Editing a nanobody against a Mycenaceae acyl-CoA-binding protein

The starting design is a 125-residue nanobody that sits with its CDR2 and CDR3 loops against a mostly helical face of an acyl-CoA-binding protein from Mycenaceae. All structures and changes in binding described here are computed, not measured.

Target sequence: MAKEKFEAATEIAKNLPRHASLKRSGDDALYLYGYYMQATAGDNNTPRPGASLKAKWDAWNSAKGTPKEKACTMYVERVVKILTAAGDPESKRYLAQIEAAK

Starting design: EVQLLESGGGLVQPGGSLRLSCAASGRTSSIAETGWFRQAPGKGREFVATIPWLFDLTYYGDSVKGRFTISRDNSKNTAYLQMNSLRAEDTAVYYCAAAATVSLDTDSEKVYTYWGQGTQVTVSS

Predicted complex (target, then binder):
């Protein structure tokens, strides 16, 4: 259930940059990255890197301790929040795809 | 299997601009990240820029930050590197690379599975 919705949301996220009426903030991008890494790789046990990667590392590290199944849910809920805020017909179709995933 | 094809290299004067393209074909749905690296004669490969396909989290090497912009067009499976204010030090073979997994260390060539053949950029007066 959570895994199937996570996979649907991940595929939809690939299309979001093309979506002309939807502009994700840097905070959304980092949140999605962090929970994606938590869901797929688990806890961040790596040393904090230099300047160019700090934001990604911090985003992943802030999800530390979240079980992988819950990390999938966190990711999906944020994609849903982004699409709901956009509210246009394409976003509504994406929302239906996520909801229909089993 | 993913194939990457670079284009747009050439000879340009200092201060000039070039736009490189990296067209992906094959199993393009498996691409998680596209990056650009460069190698000047006698030097190791240097990270230039990276763009994930899932997130709007672009990163640039310190030597190009502010002058180069990486972008992508998912409908064409193509990434671009806009290179402005070019300098002699930018002379190199530029390689497009693609990673199959989302990872942290996307400024490291180790995370990239697929590589193009490279395109020469020469900046000379």
């Amino acid at each position: 259930m959570a895994k199937e919705k996570f996979e649907a949301a991940t595929e939809i996220a690939k299309n979001l940059p093309r979506h002309a009426s939807l502009k994700r903030s840097g905070d959304d991008a980092l949140y999605l990255y962090g929970y994606y890494m938590q869901a797929t790789a688990g806890d961040n046990n790596t040393p904090r890197p230099g300047a160019s990667l700090k934001a990604k590392w911090d985003a992943w590290n802030s999800a530390k301790g979240t079980p992988k199944e819950k990390a999938c849910t966190m990711y999906v809920e944020r994609v849903v929040k982004i699409l709901t805020a956009a509210g246009d017909p394409e976003s509504k179709r994406y929302l239906a795809q996520i909801e229909a995933a089993k | 299997e993913v194939q990457l094809l670079e284009s747009g290299g050439g000879l340009v004067q200092p201060g000039g601009s070039l736009r490189l393209s990296c067209a992906a074909s094959g199993r393009t749905s498996s691409i998680a990240e596209t990056g650009w690296f460069r190698q000047a004669p006698g030097k190791g490969r240097e990270f230039v820029a990276t763009i994930p396909w899932l997130f709007d989290l672009t990163y640039y090497g310190d030597s190009v930050k502010g002058r180069f912009t990486i972008s992508r067009d998912n409908s064409k499976n193509t990434a671009y590197l806009q290179m402005n204010s070019l300098r002699a030090e930018d002379t190199a073979v530029y390689y497009c690379a693609a990673a199959a997994t989302v990872s942290l260390d996307t400024d490291s060539e180790k995370v990239y599975t697929y590589w193009g053949q490279g395109t020469q950029v020469t900046v000379s007066s």

Numbering runs sequentially along each chain and follows no antibody scheme. In CDR2, Leu54 rests on the target's Thr10, Lys14 and Tyr36, and Phe55 on its Leu32, Tyr33 and Tyr36. Binder Leu57 lies against target Ala29, Leu30, Tyr33 and Lys56, and binder Tyr59 against Ser52 and Lys56.

In CDR3, Val102 covers target Tyr33, Tyr36 and Met37, Leu104 meets Lys56 and Trp57, and Asp107 touches Leu53. Binder Ser103, Leu104 and Thr106 supply hydrogen bonds around target Tyr33 and Lys56, while Ser29 in CDR1 and framework Asn74 bond to target Lys14. All edits are to the binder, and the starting design is the initial running best.

The first candidate carries Tyr59→Phe and Leu104→Met, and seems in the prediction to bind about as strongly as the running best. Phe59 trades target Ser52 for Leu53. Met104 adds contact with target Leu53 and Trp60 but loses the backbone hydrogen bond to Tyr33, and binder Leu57 leaves Lys56. Gains and losses may cancel, and neither edit is kept.

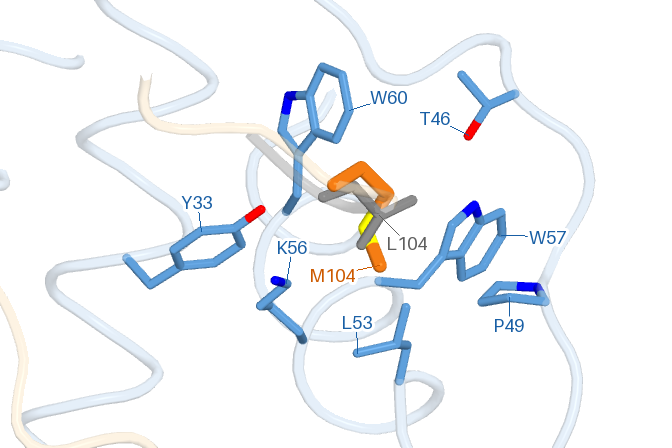
Leu104→Met near target Leu53, Lys56, Trp57 and Trp60, with the old side chain gray, the new one orange and target residues blue. These views use one predicted model apiece and draw its polar contacts as dashes; the text follows the consensus of the predictions, so the two can differ.

For the Phe55→Gly and Asp56→Asn candidate, the modelled interface binds far worse. No reliable pose emerges. Binder Asp56 only grazes the target, so the likelier cause is removing the ring that lies against target Leu32, Tyr33 and Tyr36.

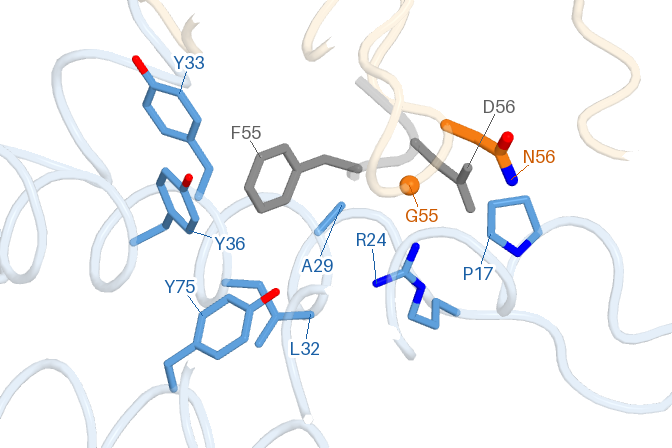
Phe55→Gly and Asp56→Asn laid onto the earlier pose, near target Arg24, Leu32, Tyr33 and Tyr36.

According to the structural model, Asp56→Gly with Leu104→Phe decreases binding. The candidate cannot be placed with confidence, so its contacts are unknown. A rigid ring may fit target Lys56 and Trp57 less well than leucine, or glycine may loosen CDR2.

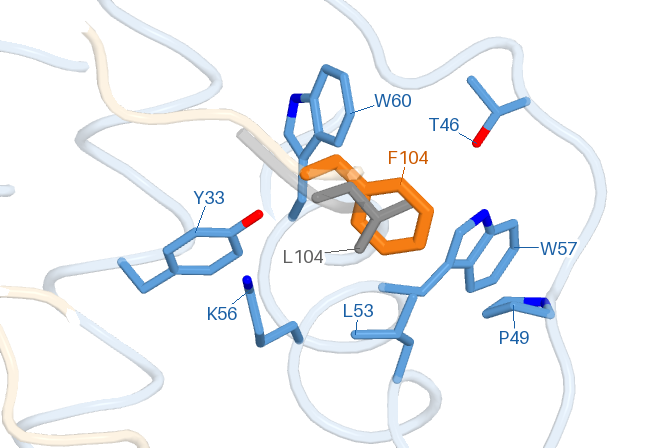
Leu104→Phe beside target Lys56, Trp57 and Trp60.

The Tyr59→Ser and Asp105→Asn candidate is predicted to bind about as strongly as the running best, and is not kept. Ser59 gives up target Lys56 and only brushes Ser52, while Asn105 settles onto target Leu53. The ring at 59 looks dispensable, unless that new contact compensates.

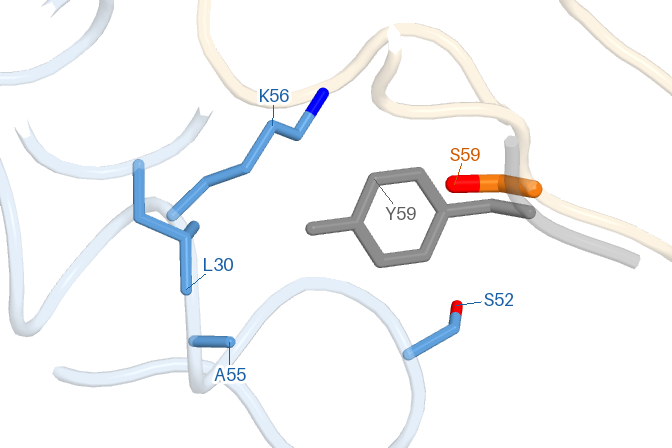
Tyr59→Ser beside target Ser52 and Lys56.

With Ser103→Gly and Thr106→Pro, the computed interface binds far worse, and no dependable pose remains. Proline lacks the hydroxyl and amide hydrogen that threonine offers for hydrogen bonding, so the link to target Lys56 is probably lost. Both edits could also reshape the backbone that bonds to target Tyr33.

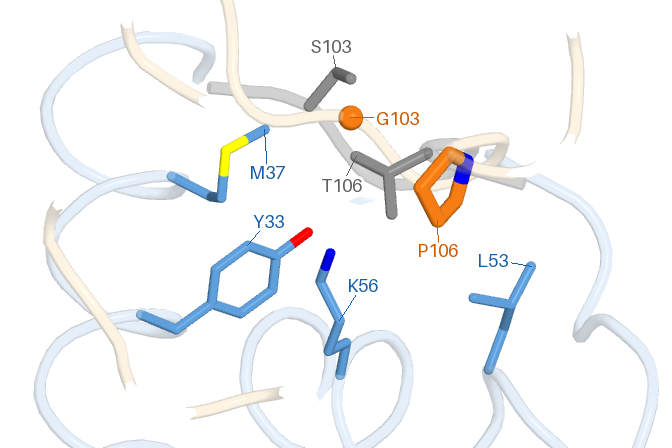
Ser103→Gly and Thr106→Pro near target Tyr33, Met37, Leu53 and Lys56.

In the model, Leu57→Gln with Leu104→Tyr sharply decreases binding. The pose is uncertain, but a polar amide plausibly suits the greasy patch at target Ala29, Leu30 and Tyr33 poorly. Tyrosine may also be too bulky beside target Trp57.

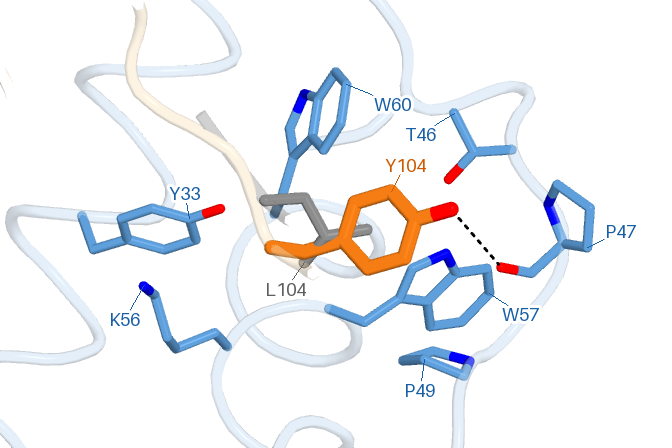
Leu104→Tyr beside target Lys56, Trp57 and Trp60.

The Leu54→Asp and Asp107→Phe candidate is expected to bind less strongly than the running best. It has no trustworthy pose. Burying a charge where leucine meets target Thr10, Lys14 and Tyr36 could be costly, though the phenylalanine's share cannot be separated.

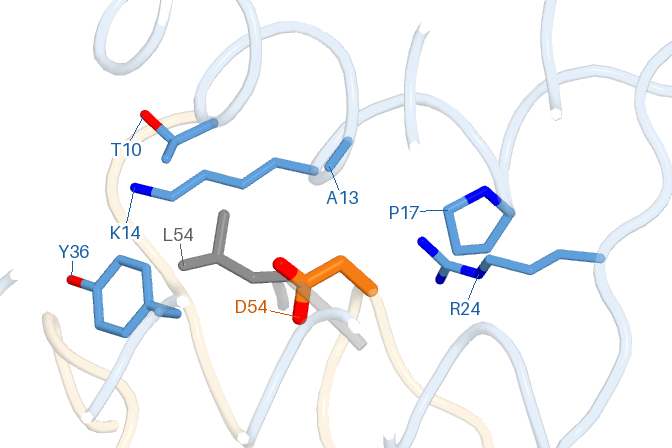
Leu54→Asp among target Thr10, Lys14 and Tyr36.

For Tyr59→Phe with Ser103→Glu, the predicted interface binds much the same, and the starting design stays. Phe59 holds target Ser52 and Lys56 without the hydroxyl. Glu103 keeps the bond to target Tyr33 and adds one to Lys56, both through its backbone, which may explain why a different side chain is tolerated.

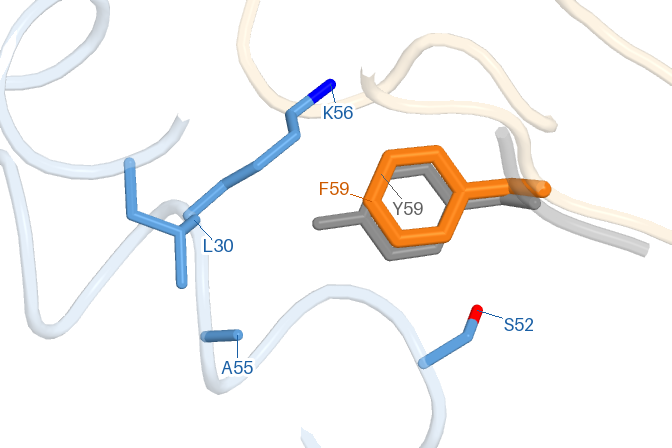
Tyr59→Phe beside target Ser52 and Lys56.

According to the model, Leu57→Lys with Asp105→Met greatly decreases binding, leaving no credible pose. Binder Asp105 hardly reaches target Leu53, so suspicion falls mainly on the charge introduced at 57, against nonpolar surface and close to the target's own Lys56.

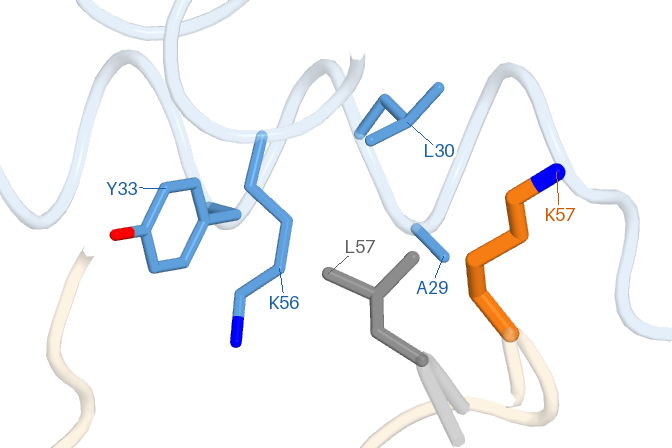
Leu57→Lys among target Ala29, Leu30, Tyr33 and Lys56.

It seems from the prediction that the Ser29→Asn and Val102→Glu candidate binds less strongly than the running best. Asn29 loses the hydrogen bond to target Lys14. Glu102 forms a salt bridge with target Lys56 but leaves Tyr36. Binder Leu104 gains contact with Tyr33, yet its hydrogen bond to Lys56 goes, as does Leu57's contact there. The salt bridge apparently does not repay these losses.

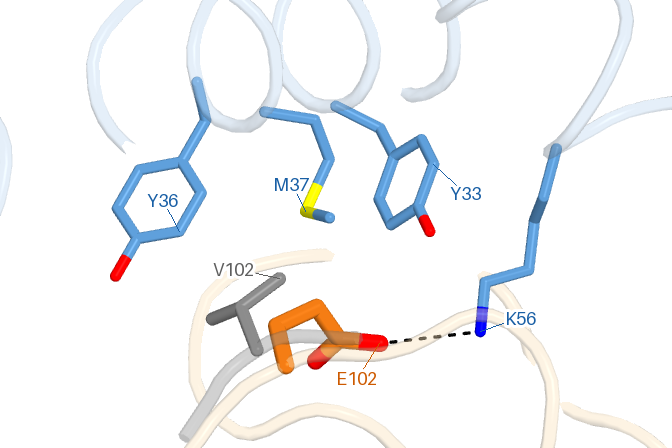
Val102→Glu among target Tyr33, Tyr36, Met37 and Lys56.

With Phe55→Ile and Tyr59→Gln, the modelled interface binds far worse, and the pose is unresolved. Since position 59 accepts serine in an earlier candidate, the likelier problem is that branched isoleucine cannot replace a flat ring against target Tyr33 and Tyr36.

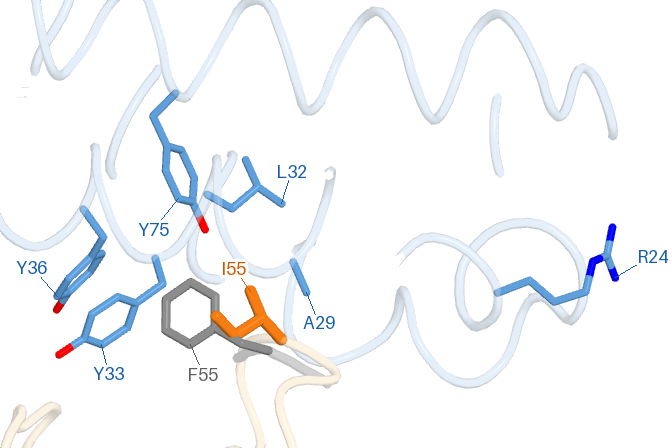
Phe55→Ile near target Leu32, Tyr33 and Tyr36.

The model indicates that Leu57→Ile with Asp107→Glu decreases binding. Both edits are conservative, and there are no reliable contacts to explain the result. Isoleucine branches closer to the backbone, which might spoil the fit at target Ala29 and Leu30.

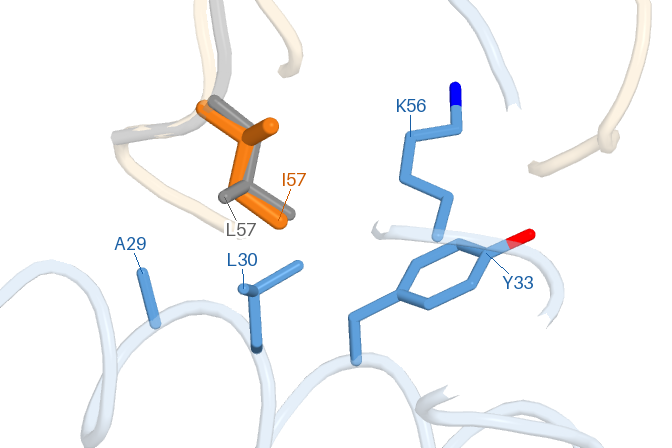
Leu57→Ile among target Ala29, Leu30, Tyr33 and Lys56.

The Ser103→Ala and Asp107→Gln candidate is computed to bind about as strongly as the running best. The backbone bond from 103 moves from target Tyr33 to Lys56. Gln107 bonds to target Ser52, and binder Asp105 takes over the contact with Leu53. Meanwhile binder Leu57 loses Lys56 and Tyr59 loses Ser52. The exchange looks even, and neither edit is kept.

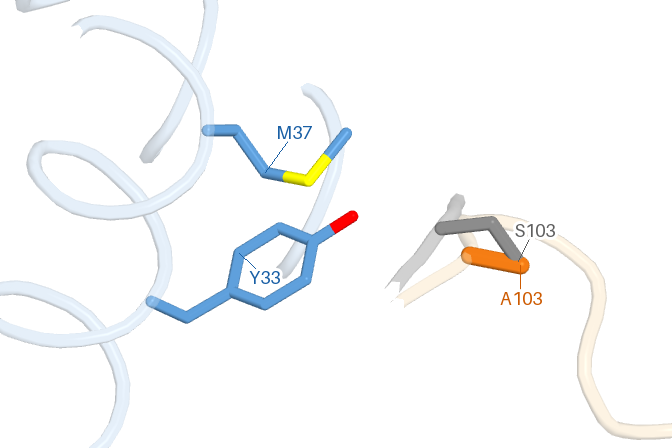
Ser103→Ala near target Tyr33 and Met37.

For Phe55→Lys with Asp107→Gly, the predicted interface binds far worse. No convincing pose is found. Lysine would put a charge where the ring meets target Leu32, Tyr33 and Tyr36, and glycine leaves no side chain for target Leu53, so both edits may contribute.

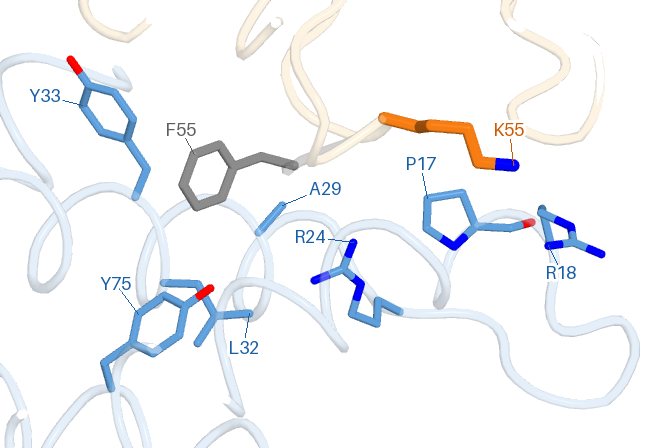
Phe55→Lys laid onto the earlier pose, near target Arg24, Leu32 and Tyr33.

According to the structural model, Leu57→Met with Asp107→Leu increases binding. Met57 meets the same target residues as leucine, Leu107 stays on target Leu53, and binder Asp105 joins it there. Flexible, nonpolar methionine may fit its patch more closely, and leucine is a more natural partner for Leu53 than a carboxylate, but neither effect is isolated. This candidate becomes the running best.

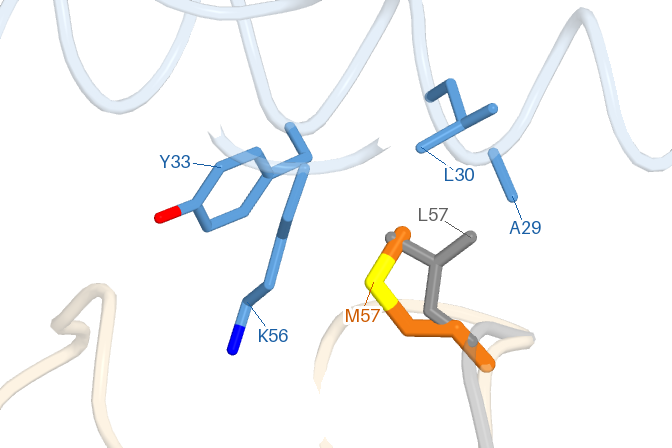
Leu57→Met among target Ala29, Leu30, Tyr33 and Lys56.

The Ala32→Leu and Pro52→Leu candidate is predicted to bind more strongly than the running best. Neither original residue makes steady contact with the target. Binder Leu52 now rests against target Tyr33, and binder Leu32 just reaches target Tyr36. Framework Arg72 gains a hydrogen bond to the backbone of target Lys14, while binder Asp105 leaves Leu53. The larger side chains plausibly fill space beside the two tyrosines, and both edits are carried forward.

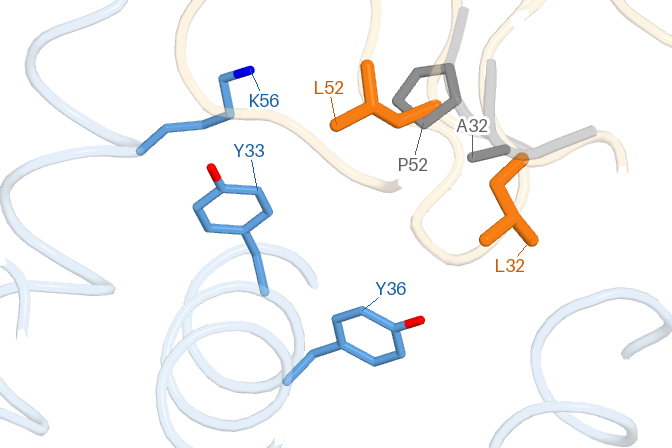
Pro52→Leu and Ala32→Leu near target Tyr33, Tyr36 and Lys56.

With Leu104→Phe and Leu107→Asp, the modelled interface binds far worse. Phe104 keeps its hold on target Lys56 and Trp57 and adds Pro49 and Trp60, but Asp107 only skims target Leu53. Binder Val102 comes away from Tyr33, and Ser103 loses its backbone bonds to Tyr33 and Lys56. The ring may push CDR3 out of place, although restoring aspartate could also account for some of the loss. Neither edit is kept.

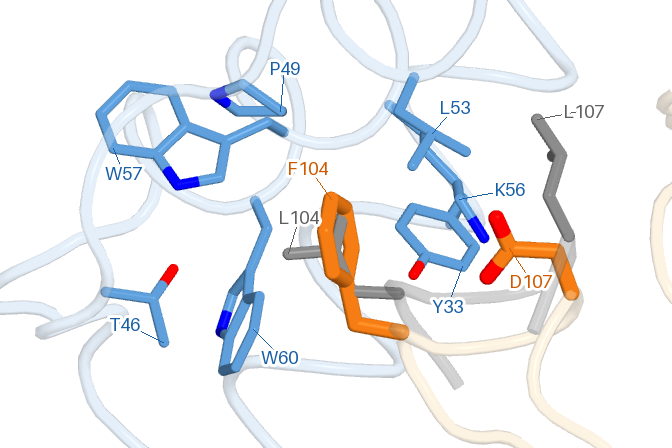
Leu104→Phe and Leu107→Asp near target Pro49, Leu53, Lys56, Trp57 and Trp60.

The best design overall carries Ala32→Leu, Pro52→Leu, Leu57→Met and Asp107→Leu. It is predicted to bind far more strongly than the starting design, and its interface is modelled with confidence.

Final design: EVQLLESGGGLVQPGGSLRLSCAASGRTSSILETGWFRQAPGKGREFVATILWLFDMTYYGDSVKGRFTISRDNSKNTAYLQMNSLRAEDTAVYYCAAAATVSLDTLSEKVYTYWGQGTQVTVSS

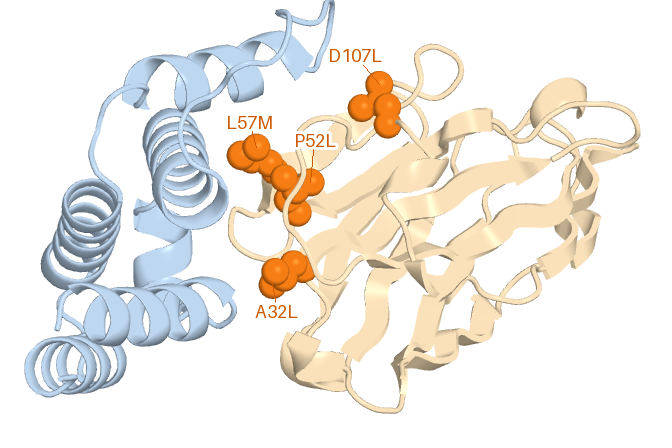
The final complex, with the target pale blue, the binder pale orange and the side chains that differ from the start as orange spheres.

The predictions favor a binder that surrounds target Tyr33 and Tyr36 with nonpolar side chains and keeps CDR3's hydrogen bonds to Tyr33 and Lys56. Because every candidate pairs two edits, the preferences of single positions are inferences. The core appears to want an aromatic ring at binder position 55, leucine at 54, valine at 102, and methionine or leucine at 57 and 104, with Thr106 bonding to target Lys56. Leucines at binder positions 32, 52 and 107 extend the nonpolar surface, while 59 and 103 accept some variation.

The same predictions argue against a charge at 54, 55, 57 or 102, removing the ring at 55, glutamine or isoleucine at 57, an aromatic ring at 104, and glycine at 103 together with proline at 106.